Nanobody variants against a Fusobacterium GNAT family acetyltransferase

The target was a GNAT family acetyltransferase from Fusobacterium.

Target sequence: MDIKLRKMEERDIPTIYQYIHKKYVKKYYEKEEEKQWQAHRNWYCFVLNSNSYFFYIIEREQEFIGTVRYELEEEKAIVSIYIREEYRNQGYAKLALLESISCLLKEVEVEGIFAHILQENECSQQVFLHCGFQKYKKEVYWKEIKVREDRNG

Starting nanobody sequence: QVQLQESGGGLVQAGGSLRLSCTTSGFTSSIYTLSWFRQAPGEEREFVGAIRTRSGRTYYADSVKGRFTISRDNAKNTFYLQMNSLKTEDTAVYYCAAARYRRRNPGSLSSYDYWGQGTQVTVSS

Every structure and every effect on binding described here came from computational prediction, and none was measured.

Step 1. Substituting S to R at position 30, R to N at position 102 and D to N at position 113 of the nanobody reduced predicted binding. In the starting design, R102 formed salt bridges with target E75 and E109, D113 hydrogen-bonded to target N51, and S30 had no stable contact. The variant could not be placed reliably on the target, and the loss could not be assigned to any one substitution.

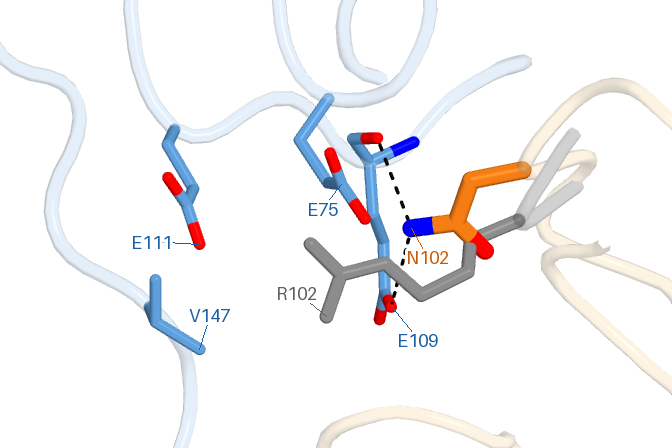
R to N at position 102 near target E75 and E109, with the old side chain in gray, the new one in orange and target residues in blue. Only one of the repeated predictions is pictured each time, with dashes for its possible hydrogen bonds; the text counts only contacts that most of the models share.

Step 2. Y to S at position 59 with R to K at position 103 gave a poorer predicted binder. Y59 had made no lasting contact, while R103 had rested against target V108. Lysine kept the positive charge, but with no dependable model of the new complex, the cause remained open.

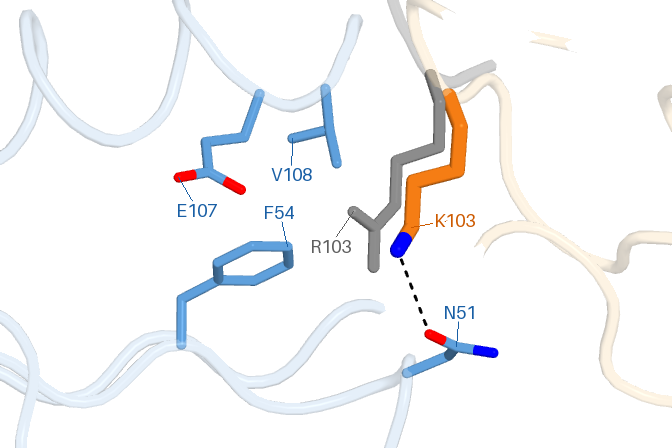
R to K at position 103, beside target N51, F54 and V108.

Step 3. With Y to F at position 101 and R to Y at position 103, predicted binding was essentially unchanged. Lacking a hydroxyl, F101 lost the hydrogen bond to target S52, but it still lay against S52 and L72 and also reached E73 and E74. Y103 left target V108 to contact N51 and F54, hydrogen-bonding to the N51 backbone. Gains and losses may have cancelled, and neither substitution was kept.

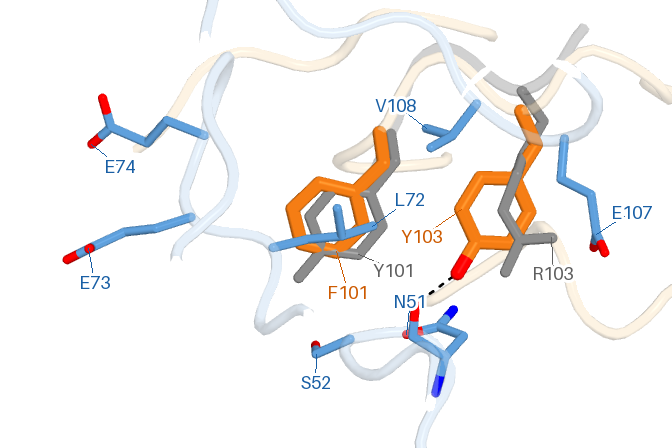
Y to F at position 101 and R to Y at position 103, with target N51, S52, L72 and V108.

Step 4. S to K at position 55 and R to N at position 102 reduced predicted binding. S55 had no regular partner, whereas R102 had paired with target E75 and E109. No reliable complex emerged. The asparagine shared with step 1 was a plausible cause, although neither step isolated it.

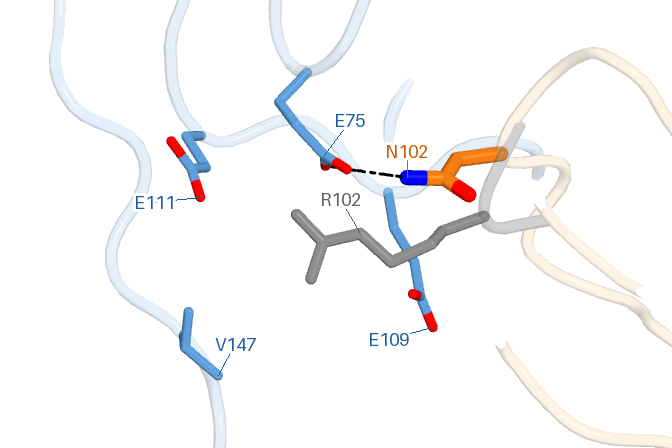
R to N at position 102, with target E75, E109 and E111.

Step 5. R to A at position 102 left predicted binding about the same. Alanine gave up both salt bridges but preserved the backbone hydrogen bond to target E109. Binder Y32 moved its hydrogen bond from target E75 to E109, and binder R52 gained a salt bridge to E109, which may have compensated. The bond from Y101 to target S52 and the contact of R103 with target V108 disappeared. The starting design remained the running best.

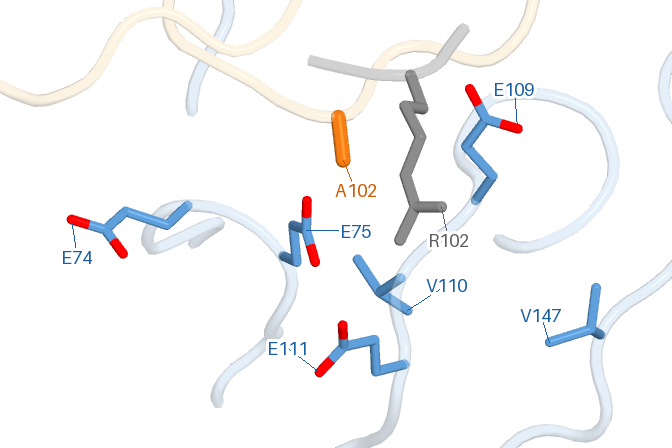
R to A at position 102, among target E74, E75, E109 and V110.

Step 6. Combining S to G at position 55, R to S at position 57 and Y to G at position 101 produced a much poorer predicted binder. The first two residues had offered little, with R57 only grazing target D150. Y101, however, had hydrogen-bonded to target S52 and lain against S52 and L72. Losing its ring seemed the likeliest cause, though the variant's placement was uncertain.

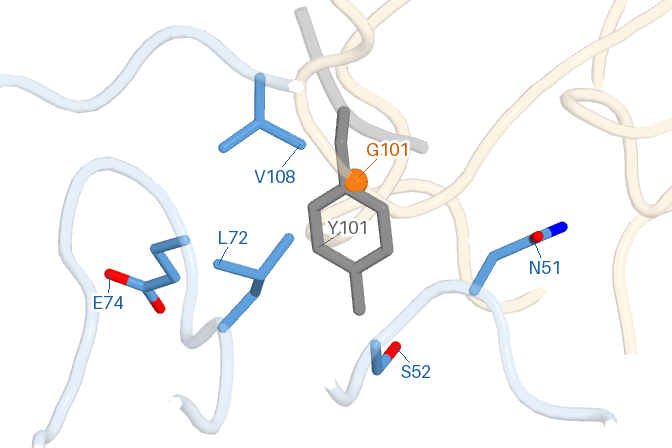
Y to G at position 101, facing target S52 and L72.

Step 7. D to T at position 113 improved predicted binding. Threonine retained the hydrogen bond to target N51, and binder R103 gained packing against that same residue. Removing a negative charge may also have suited a site rich in glutamates. This variant became the running best.

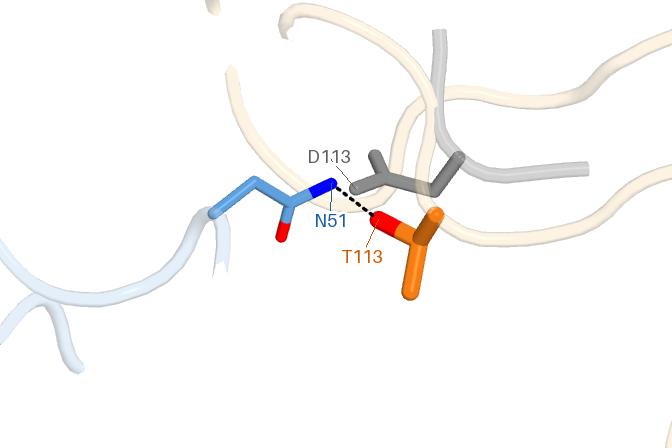
D to T at position 113, next to target N51.

Step 8. Y to G at position 101, made alone, sharply reduced predicted binding. In the running best the tyrosine ring covered target S52 and L72, and without it no credible complex was obtained. Glycine offers no side chain for packing and may also have loosened the CDR3 loop.

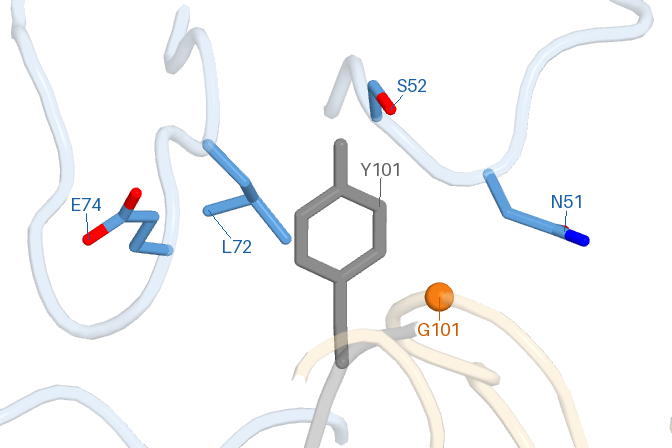
Y to G at position 101, with target N51, S52, L72 and E74.

Step 9. After R to Q at position 104, predicted binding was greatly reduced. R104 had run along target residues L105 to E109, hydrogen-bonding to the backbones of L105 and E107 and forming a salt bridge with E109. The variant had no well-defined position on the target. Glutamine, shorter and neutral, probably could not supply the same reach and charge.

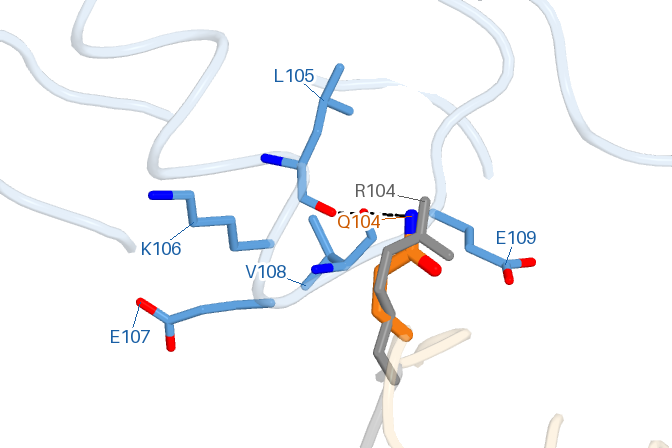
R to Q at position 104, along target L105 to E109.

Step 10. Y to L at position 101 with Y to R at position 112 made a far poorer predicted binder. Y101 had contacted target S52 and L72, and the Y112 backbone had hydrogen-bonded to target N51. The new contacts could not be established. Leucine may have been an inadequate replacement for a flat ring, but either substitution could have been responsible.

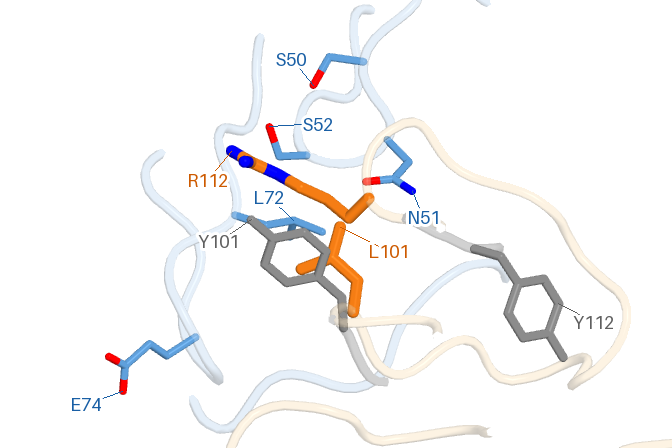
Y to L at position 101 and Y to R at position 112, overlaid on the earlier design's pose near target N51, S52 and L72.

Step 11. Together, Y to R at position 32, R to S at position 54 and R to Y at position 103 improved predicted binding. R32 replaced a hydrogen bond to target E75 with a salt bridge, and binder R102 regained its own bridge to E75. Y103 kept the arginine's contacts with target N51 and F54 but not V108, while binder position 54 had no stable contact before or after. A backbone hydrogen bond to target N51 passed from binder Y112 to S110. Better charge pairing may have helped, but the contributions were not separated. All three substitutions entered the running best.

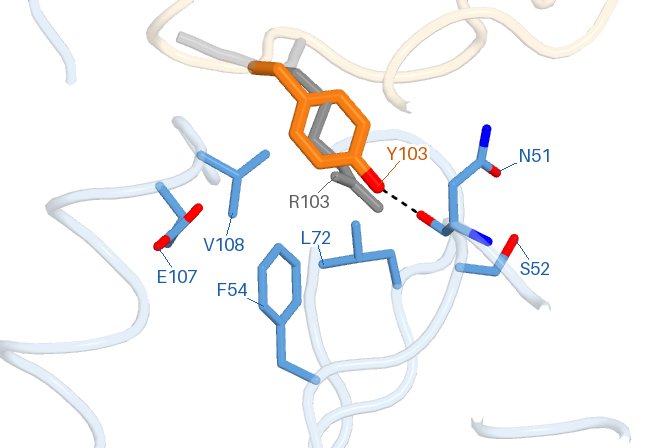
R to Y at position 103, with target N51, F54, L72 and V108.

Step 12. Reverting Y to R at position 103 strongly reduced predicted binding. The tyrosine had sat against target N51 and F54 and bonded to the N51 backbone, and the revertant could not be positioned with confidence. Earlier designs had accommodated arginine here, so the need for a ring apparently depended on the accompanying binder residues R32 and S54.

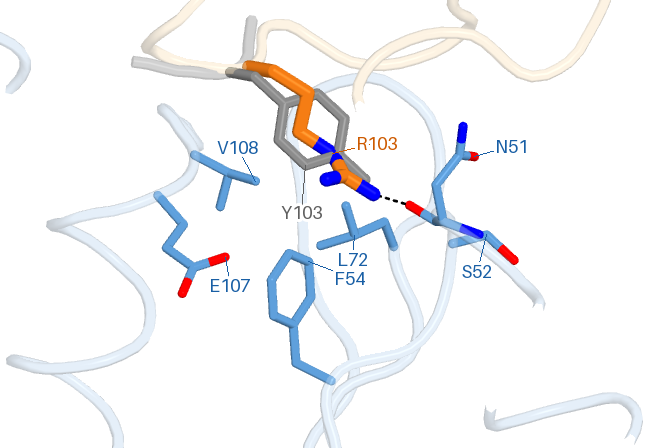
Y to R at position 103, near target N51, F54 and V108.

Step 13. R to I at position 102 yielded a much poorer predicted binder. Isoleucine maintained the backbone bond and packing with target E109 but lost the salt bridges to E75 and E109. Binder Y103 also lost contact with target F54, while Y101 reached target E74. Since alanine had been tolerated in step 5, charge alone was an incomplete explanation. The branched side chain may have fitted badly, or the bridges may have mattered more in this running best.

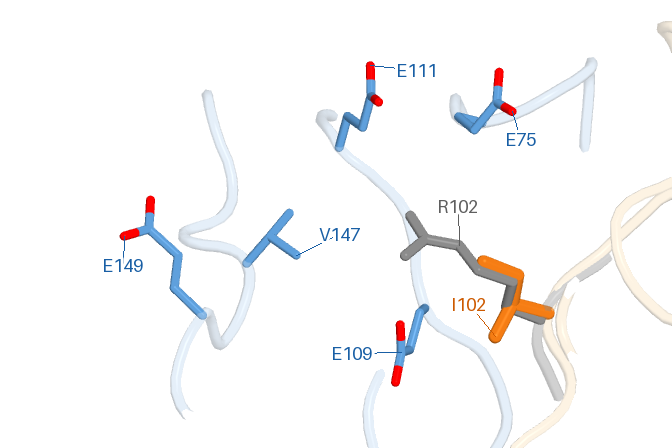
R to I at position 102, beside target E75, E109 and E111.

Step 14. With R to N at position 102 as the only substitution, predicted binding was severely reduced. Asparagine could not reproduce the salt bridges to target E75 and E109, and no trustworthy complex was obtained. Unlike alanine in the starting design, it may also have disturbed the backbone pairing with E109.

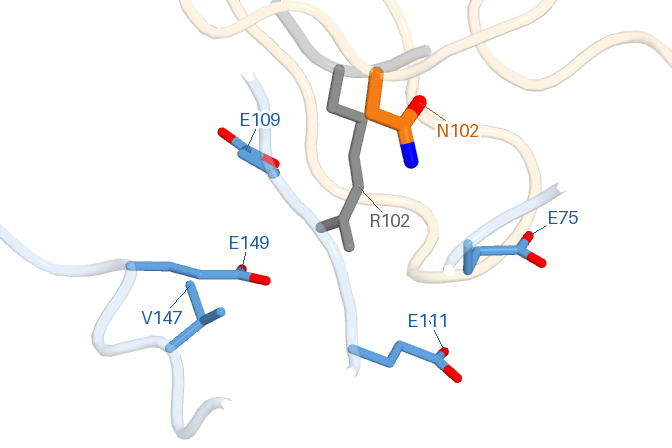
R to N at position 102, with target E75, E109, E111 and E149.

Step 15. S to R at position 54 with Y to F at position 103 gave a far better predicted binder. F103 gave up the hydrogen bond to the target N51 backbone, stayed against N51 and F54, and added L72 and V108. The backbone of binder S111 also gained a hydrogen bond to target N51. Fuller hydrophobic packing was a plausible explanation. Neither residue at binder position 54 made a stable contact, but the restored charge could have attracted the acidic surface from a distance. Both substitutions were kept.

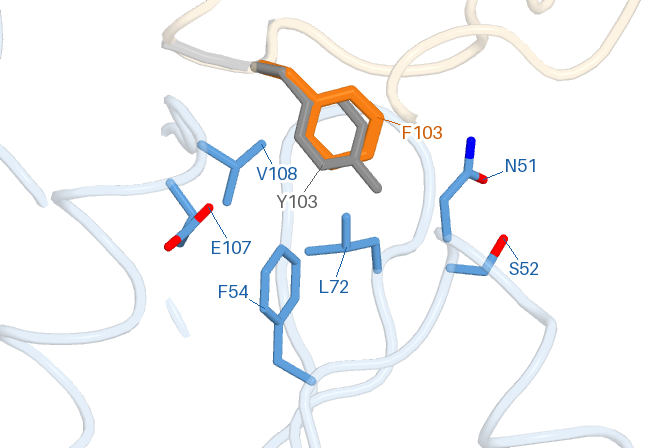
Y to F at position 103, among target N51, F54, L72 and V108.

The design from step 15 was the best overall and a far better predicted binder than the start. Its net substitutions were Y to R at position 32, R to F at position 103 and D to T at position 113.

Final nanobody sequence: QVQLQESGGGLVQAGGSLRLSCTTSGFTSSIRTLSWFRQAPGEEREFVGAIRTRSGRTYYADSVKGRFTISRDNAKNTFYLQMNSLKTEDTAVYYCAAARYRFRNPGSLSSYTYWGQGTQVTVSS

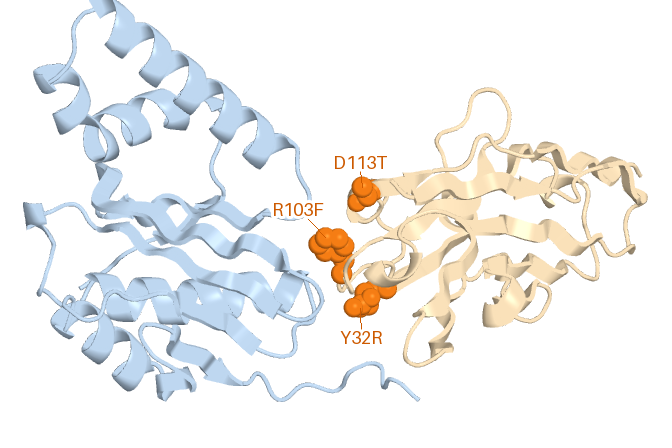
The final complex, with the target in pale blue, the nanobody in pale orange and the side chains that differ from the start as orange spheres.

Against this target, the predictions favored a CDR3 loop that alternated aromatic rings with arginines. Position 101 called for a ring against target S52 and L72, and position 103 did best as phenylalanine among target F54, L72 and V108, in a design that also carried binder R54. R104 and R102 paired their backbones with target E107 and E109 respectively, and together with R32 they supplied positive charge for target E75 and E109. At position 113, neutral threonine was preferred to aspartate as a partner for target N51.

The predictions argued against glycine at position 101, glutamine at position 104 and asparagine or isoleucine at position 102, although alanine was tolerated there in the starting design. Arginine at position 103 was also disfavored once the binder carried R32 and S54.